# Side-chain changes in a minibinder against a Streptomyces acyl carrier protein

The starting design is a 68-residue helical minibinder that lays its first and third helices against an acyl carrier protein from an unclassified Streptomyces.

Target sequence: MTPTNQLITRLLTDEFGVSADRLVPGATVRQLGLDSLSIAELALLLEEGTGINIENQLTEHSTLAELTTALTPMPQVSAAMG

Starting binder: MSPAEKFRRRAEFYKARIAEYRAWIRRNGGDRELLRALDALERRPGDEEILERFRRRLRALQKRLAAA

Structure prediction before any mutation:
């Protein structure tokens, strides 16, 4: 589990009350129960923790996998060149 | 980012969205204590105690909705 994924998981569980077992890579932020205001606040908190402004990338349709990728300075999974 | 800068950014975030939060709270049960906390924040948006009281109550409602 990457540091970015750990931060995302901690914010969603501790700040927004999402059950950890619902945090699957394909889950969208809307499916997790976040509305537009919560999504905007999530982007604020993620920028505090990562330094990366994702406000323009984060939507209600964004998946946790996409969020992790957007917040990863060097995406190790996608860079595994075979 | 310093604690003071984080506070200022959070304060500006909510100050810019007072009307949106008021509408949201009304759509989600109209919790009177939360609406009062939002009104207090609107009057004194730079007050740390008021901001934290609003955030705490808001988060409690958000957690209940996310658990449903």

The site is acidic, with some exposed hydrophobic surface. On binder helix 1, Arg9 and Arg10 pair with target Glu47 and Glu48, Phe13 rests on target Ala40, Glu41 and Leu44, and Trp24 reaches target Asp35 and Leu37. On helix 3, Arg55 and Arg59 both pair with target Glu15 and Glu41.

All structures and binding effects here are computed, and none is measured. Each mutant is compared with the baseline, the best design so far, and its changes carry forward only if it improves on it.

## Gly46→Asp

Carrying Gly46→Asp, the modelled complex appears about as stable as the baseline. This binder loop position makes no lasting contact with the target as either residue, which probably explains the tie.

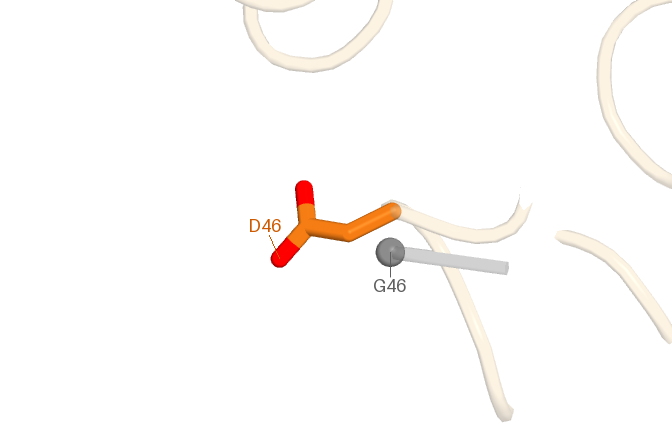
Gly46→Asp, with no target residue near enough to draw; close-ups show old side chains in gray, new ones in orange and target residues in blue. Dashes in these pictures mark polar contacts in a single prediction; a bond that most other predictions lack is treated as absent in the text.

## Tyr21→Thr

The affinity prediction for Tyr21→Thr is down. Threonine still touches target Leu37, but binder Glu20 stops doing so. Despite new contacts elsewhere, the smaller side chain may cover this leucine less well than a ring.

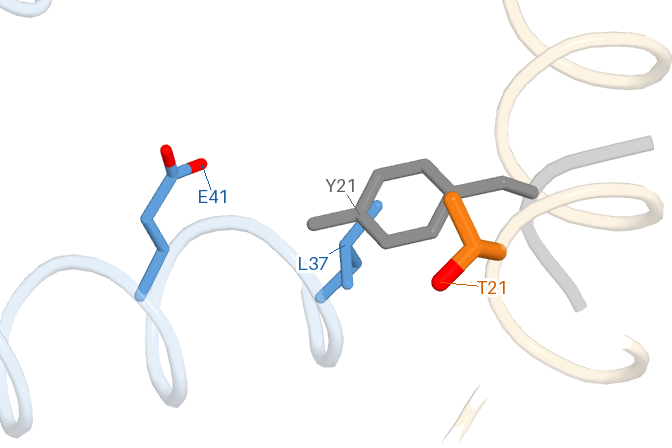
Tyr21→Thr with target Leu37 and Glu41.

## Arg59→Lys

As a result of Arg59→Lys, predicted affinity rises, and this becomes the baseline. Lysine stays against target Glu15, though in this model it lacks arginine's backbone hydrogen bond there and its salt bridges to Glu15 and Glu41. Binder Gln62 moves from target Ser38 to Phe16 and Glu41, and binder Met1 reaches target Glu48. The slimmer side chain may let its neighbors settle better.

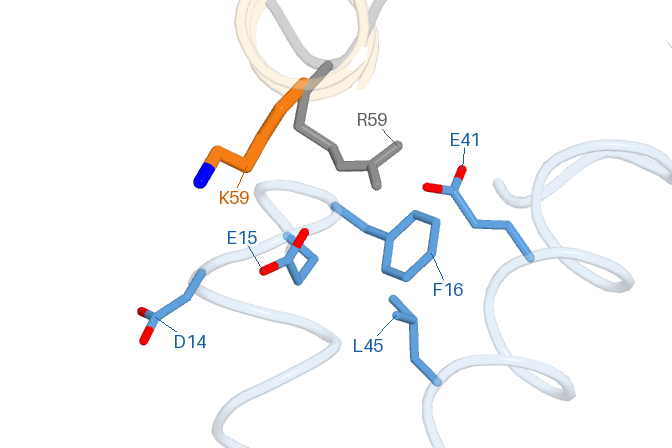
Arg59→Lys with target Glu15, Phe16 and Glu41.

## Phe13→Ile

When Phe13→Ile is applied, binding is expected to weaken sharply. The mutant has no reliable docked position. Isoleucine is hydrophobic too, but probably cannot span target Ala40, Glu41 and Leu44 as the flat ring does.

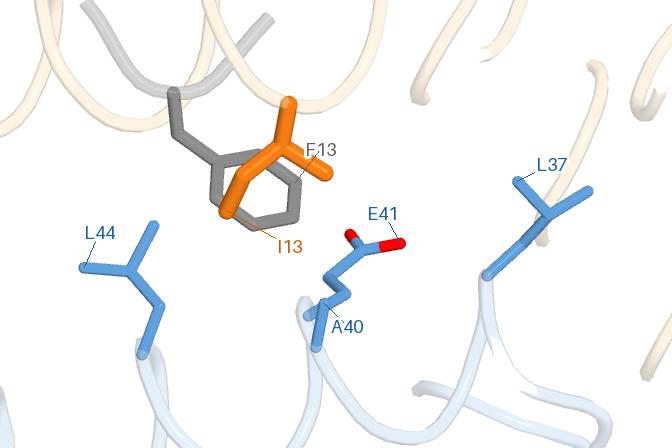
Phe13→Ile with target Ala40, Glu41 and Leu44.

## Arg10→Tyr

For the Arg10→Tyr mutant, computed binding shows a large loss. Tyrosine lies against target Leu44, Leu45 and Glu48 and hydrogen-bonds to Glu48, but the salt bridge is gone. The extra packing apparently cannot replace a charge pair.

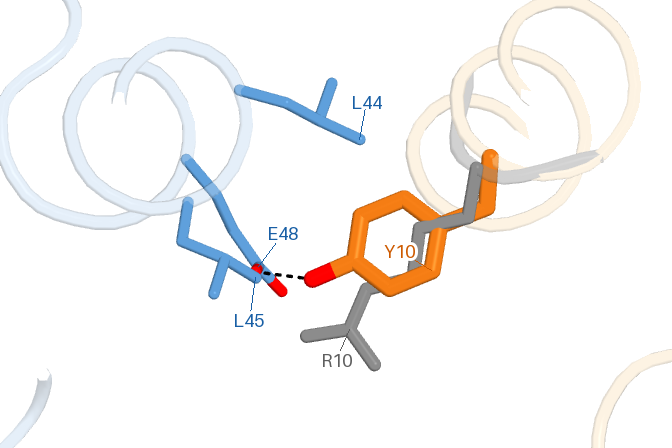
Arg10→Tyr with target Leu44, Leu45 and Glu48.

## Arg17→Ile

With Arg17→Ile, the modelled complex looks far less stable than the baseline. Arginine here forms a salt bridge with target Glu55, while the mutant cannot be placed with confidence. The lost charge, reach or both could be responsible.

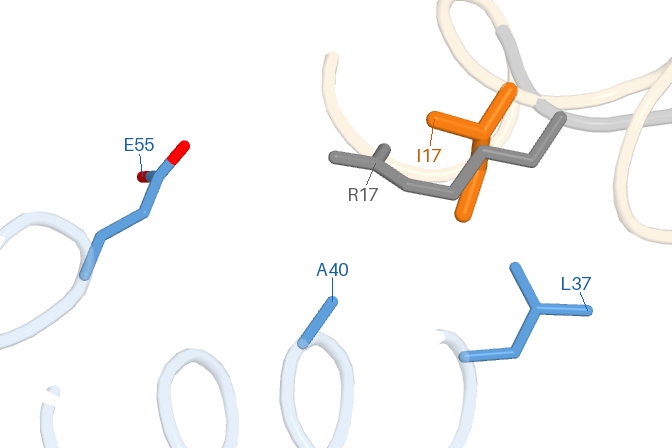
Arg17→Ile with target Leu37, Ala40 and Glu55.

## Arg10→Gly

Predicted affinity for Arg10→Gly is steeply down. Glycine gives up target Glu48 and only grazes Leu44, while binder Arg55 abandons target Glu15 and Glu41 for Glu48. Glycine may also loosen the helix.

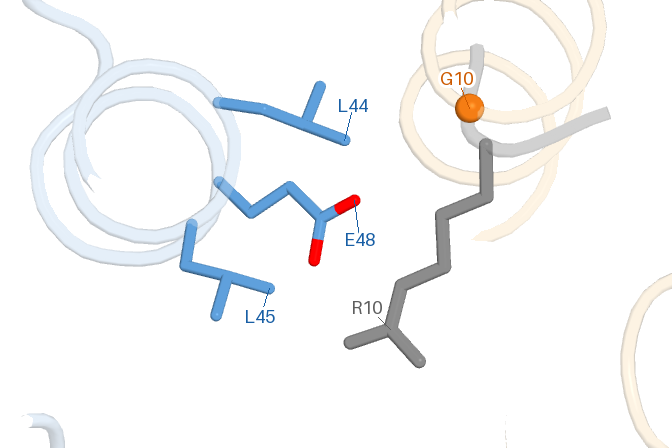
Arg10→Gly with target Leu44, Leu45 and Glu48.

## Lys6→Gln

Lys6→Gln brings a gain in predicted affinity and joins the baseline. Both side chains rest against target Glu48 without a salt bridge, so the contacts do not explain the improvement.

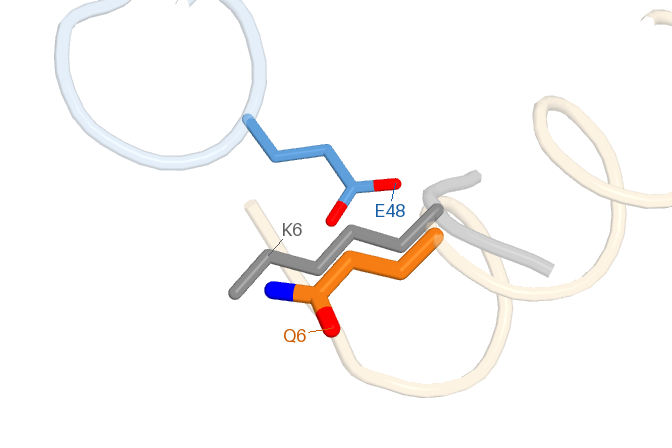
Lys6→Gln with target Glu48.

## Arg55→His

Once Arg55→His is made, the predicted hold on the target weakens greatly. Arginine bridges target Glu15 and Glu41, whereas histidine hardly reaches either. A salt bridge that binder Lys59 makes to Glu15 in the baseline also goes. Histidine is probably too short and too weakly charged.

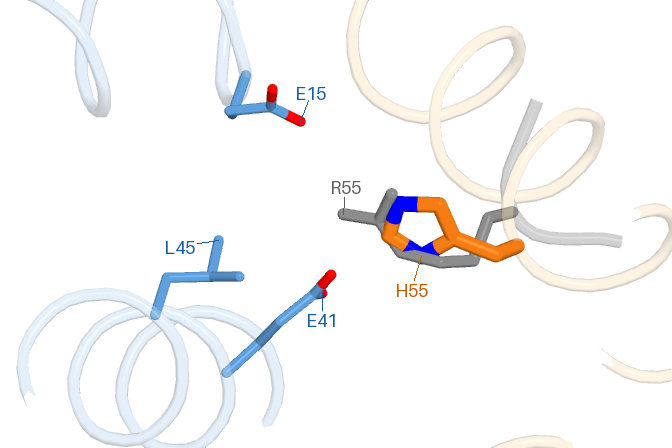
Arg55→His with target Glu15, Glu41 and Leu45.

## Met1→Asn

For Met1→Asn, the binding prediction is a loss relative to the baseline. Methionine leans on target Glu48, while asparagine only brushes target Gly51. Binder Arg55 also loses its salt bridge to target Glu41, so the cause may extend beyond the terminus.

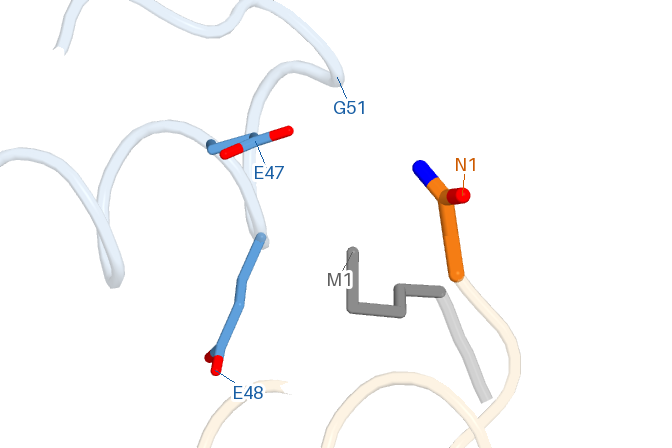
Met1→Asn with target Glu47, Glu48 and Gly51.

## Glu20→Lys

Carrying Glu20→Lys, the complex is predicted to be about as stable as before. Both residues lie against target Leu37, suggesting that their carbon stems matter more than their charges.

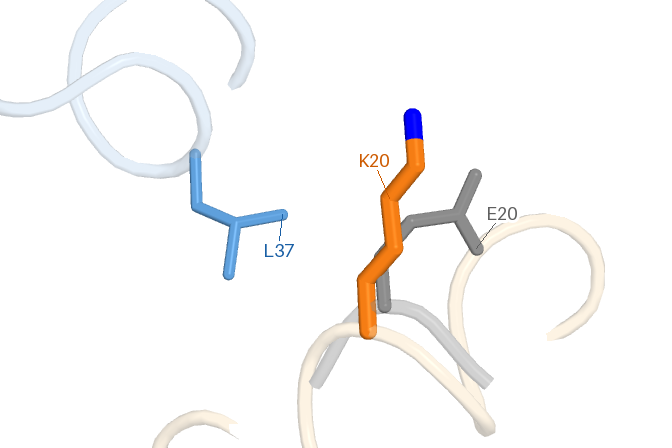
Glu20→Lys with target Leu37.

## Tyr14→Lys

The affinity forecast for Tyr14→Lys is far down. Tyrosine both presses on target Glu41 and hydrogen-bonds to it, and the mutant finds no dependable pose. A complementary charge seems a poor substitute for that ring and hydroxyl.

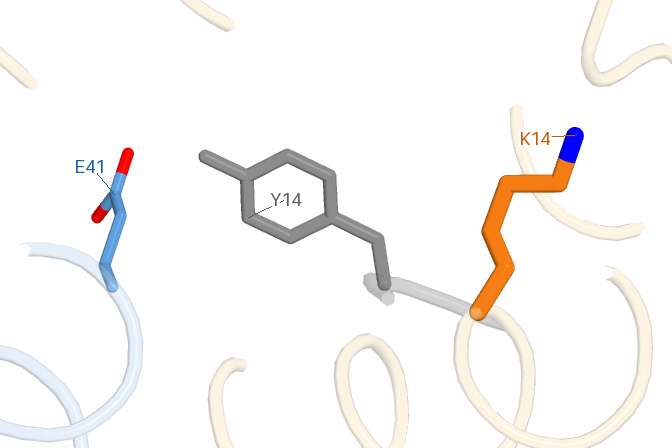
Tyr14→Lys, overlaid on the earlier pose, with target Glu41.

## Phe13→Ser

As a result of Phe13→Ser, much predicted affinity is lost. Docking is again uncertain. Small, polar serine presumably leaves target Ala40 and Leu44 uncovered, which together with the isoleucine result points to a need for a broad side chain.

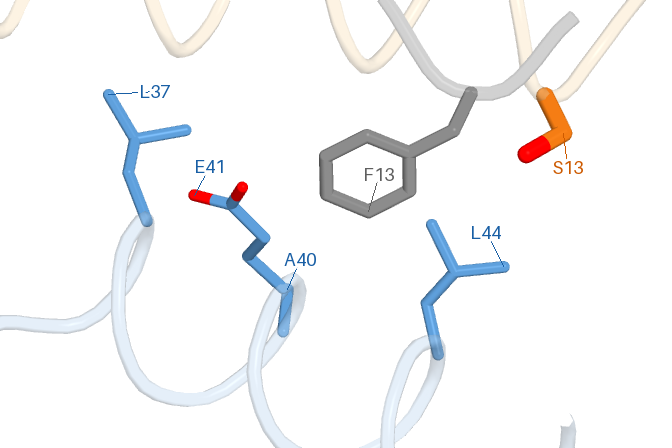
Phe13→Ser, overlaid on the earlier pose, with target Ala40, Glu41 and Leu44.

## Arg10→Tyr, Phe13→Lys and Lys63→Tyr

When Arg10→Tyr, Phe13→Lys and Lys63→Tyr are applied together, predicted binding weakens drastically. No trustworthy pose emerges. The changes remove the salt bridge to target Glu48, the ring over target Leu44, and the lysine that meets target Asp14, Glu15 and Gly17. Arg10→Tyr is costly alone, but the shares here cannot be separated.

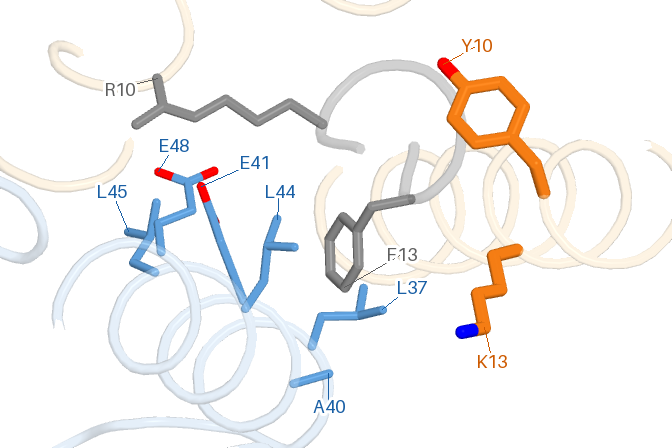
Arg10→Tyr and Phe13→Lys, overlaid on the earlier pose, with target Ala40, Glu41, Leu44 and Glu48.

## Met1→Ser, Arg44→Ala and Gln62→Arg

For Met1→Ser, Arg44→Ala and Gln62→Arg together, computed binding shows a gain, and all three enter the baseline. Ser1 lets go of target Glu48, and binder position 44 stays off the interface. Gln62's partners vary between models and include target Ser38; Arg62 instead hydrogen-bonds to the backbone of target Glu15, lies on Phe16 and pairs with Glu41.

Binder Arg55 gives up Glu41 and Lys63 loses contacts, while binder Arg17 gains target Leu37 and Tyr21 gains a hydrogen bond to Glu41. Arg62 is a plausible contributor, but no change is isolated.

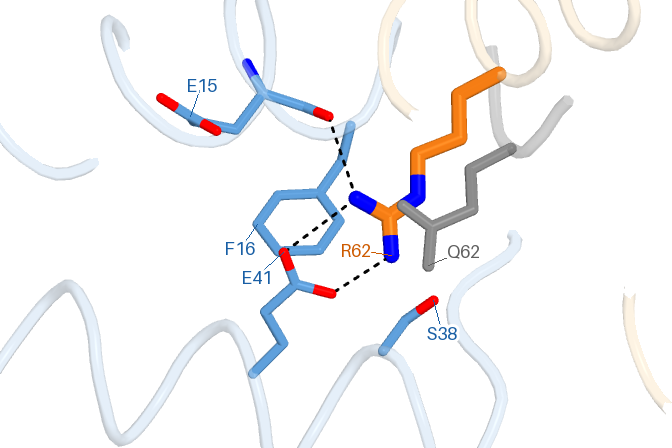
Gln62→Arg with target Glu15, Phe16, Ser38 and Glu41.

## Arg62→Ser

With Arg62→Ser, the modelled complex appears less stable than the baseline. Serine scarcely reaches target Glu15 and Phe16 and loses the Glu41 salt bridge. Binder Lys63 regains a hydrogen bond to the backbone of target Asp14, apparently too little to compensate. This supports a role for arginine's length and charge.

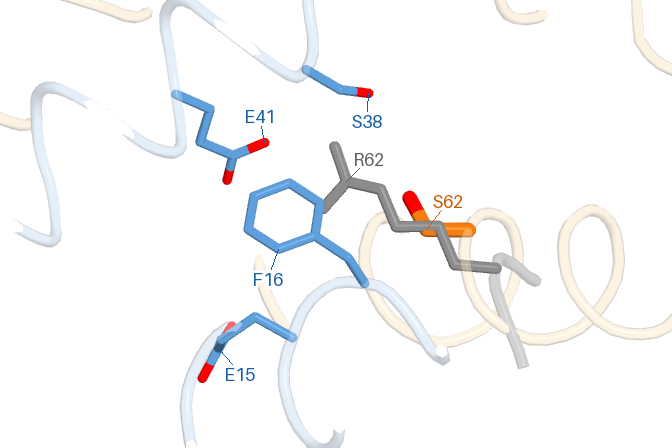
Arg62→Ser with target Glu15, Phe16 and Glu41.

## Gln6→Lys, Ala11→Phe and Arg36→Glu

Predicted affinity for Gln6→Lys, Ala11→Phe and Arg36→Glu together is flat. Position 6 still touches target Glu48, and the other two make no regular target contact. Restoring lysine shows no net cost here, so glutamine's advantage may depend on context or be masked by the other changes.

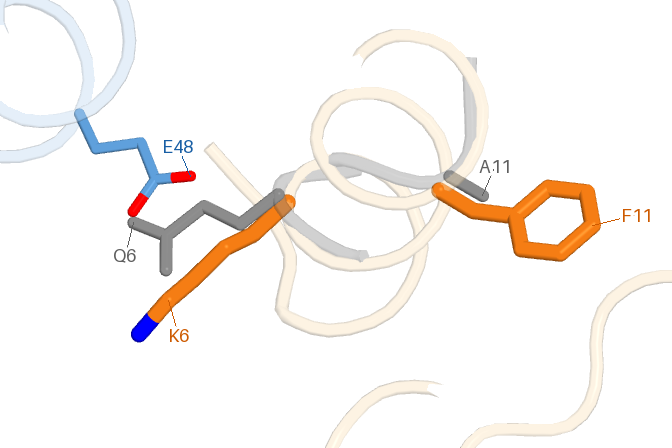
Gln6→Lys and Ala11→Phe with target Glu48.

## Arg10→Met

Arg10→Met costs predicted affinity. Methionine settles on target Leu44 and leaves Glu48 behind. Like tyrosine and glycine, it cannot form the salt bridge, the likely common cause.

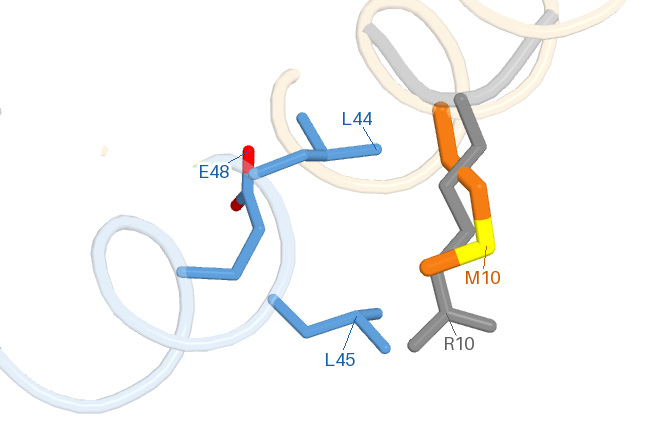
Arg10→Met with target Leu44, Leu45 and Glu48.

## Arg10→Leu, Lys59→Arg and Arg62→His

When Arg10→Leu, Lys59→Arg and Arg62→His are combined, binding is expected to weaken. Leu10 trades target Glu48 for Leu44, although binder Arg9 picks up Glu48. Arg59 keeps lysine's packing and salt bridge with target Glu15, while His62 retains only target Phe16. The two lost charges are likely suspects, though neither is isolated here.

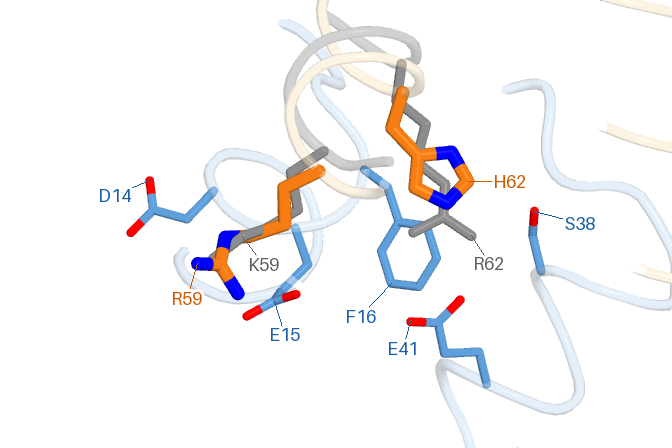
Arg62→His and Lys59→Arg with target Glu15, Phe16 and Glu41.

## The resulting design and what the target favors

The best design carries Met1→Ser, Lys6→Gln, Arg44→Ala, Arg59→Lys and Gln62→Arg. It docks confidently and is predicted to bind far better than the start.

Final binder: SSPAEQFRRRAEFYKARIAEYRAWIRRNGGDRELLRALDALERAPGDEEILERFRRRLKALRKRLAAA

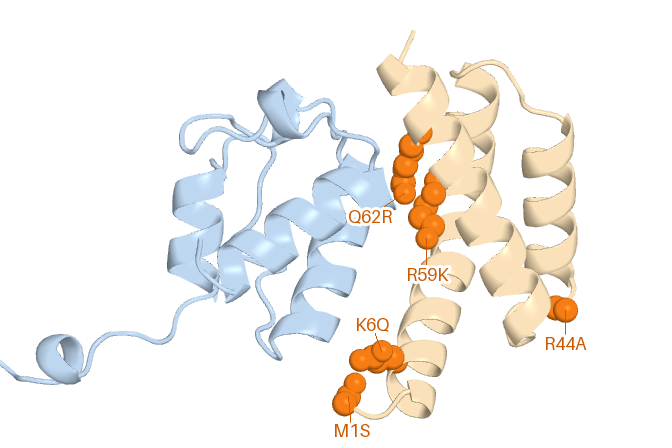
The final complex, with the target pale blue, the binder pale orange and side chains that differ from the start as orange spheres.

The predictions favor aromatic side chains on binder helix 1: Phe13 over target Ala40, Glu41 and Leu44, Tyr14 hydrogen-bonding to target Glu41, and Tyr21 on target Leu37. Arg17 also appears important. Arg9 and Trp24 keep their contacts but are untested.

Around that core, the models favor long, positive side chains: Arg10 for target Glu48, Arg55 and Lys59 for target Glu15, and Arg62 for target Glu15, Phe16 and Glu41. The preference for Gln6 is less certain, and binder positions 20 and 46 tolerate the charge changes tried.

The predictions argue against removing these rings, shortening or neutralizing the arginines at 10, 17, 55 and 62, and assuming that any added positive charge will suit an acidic target.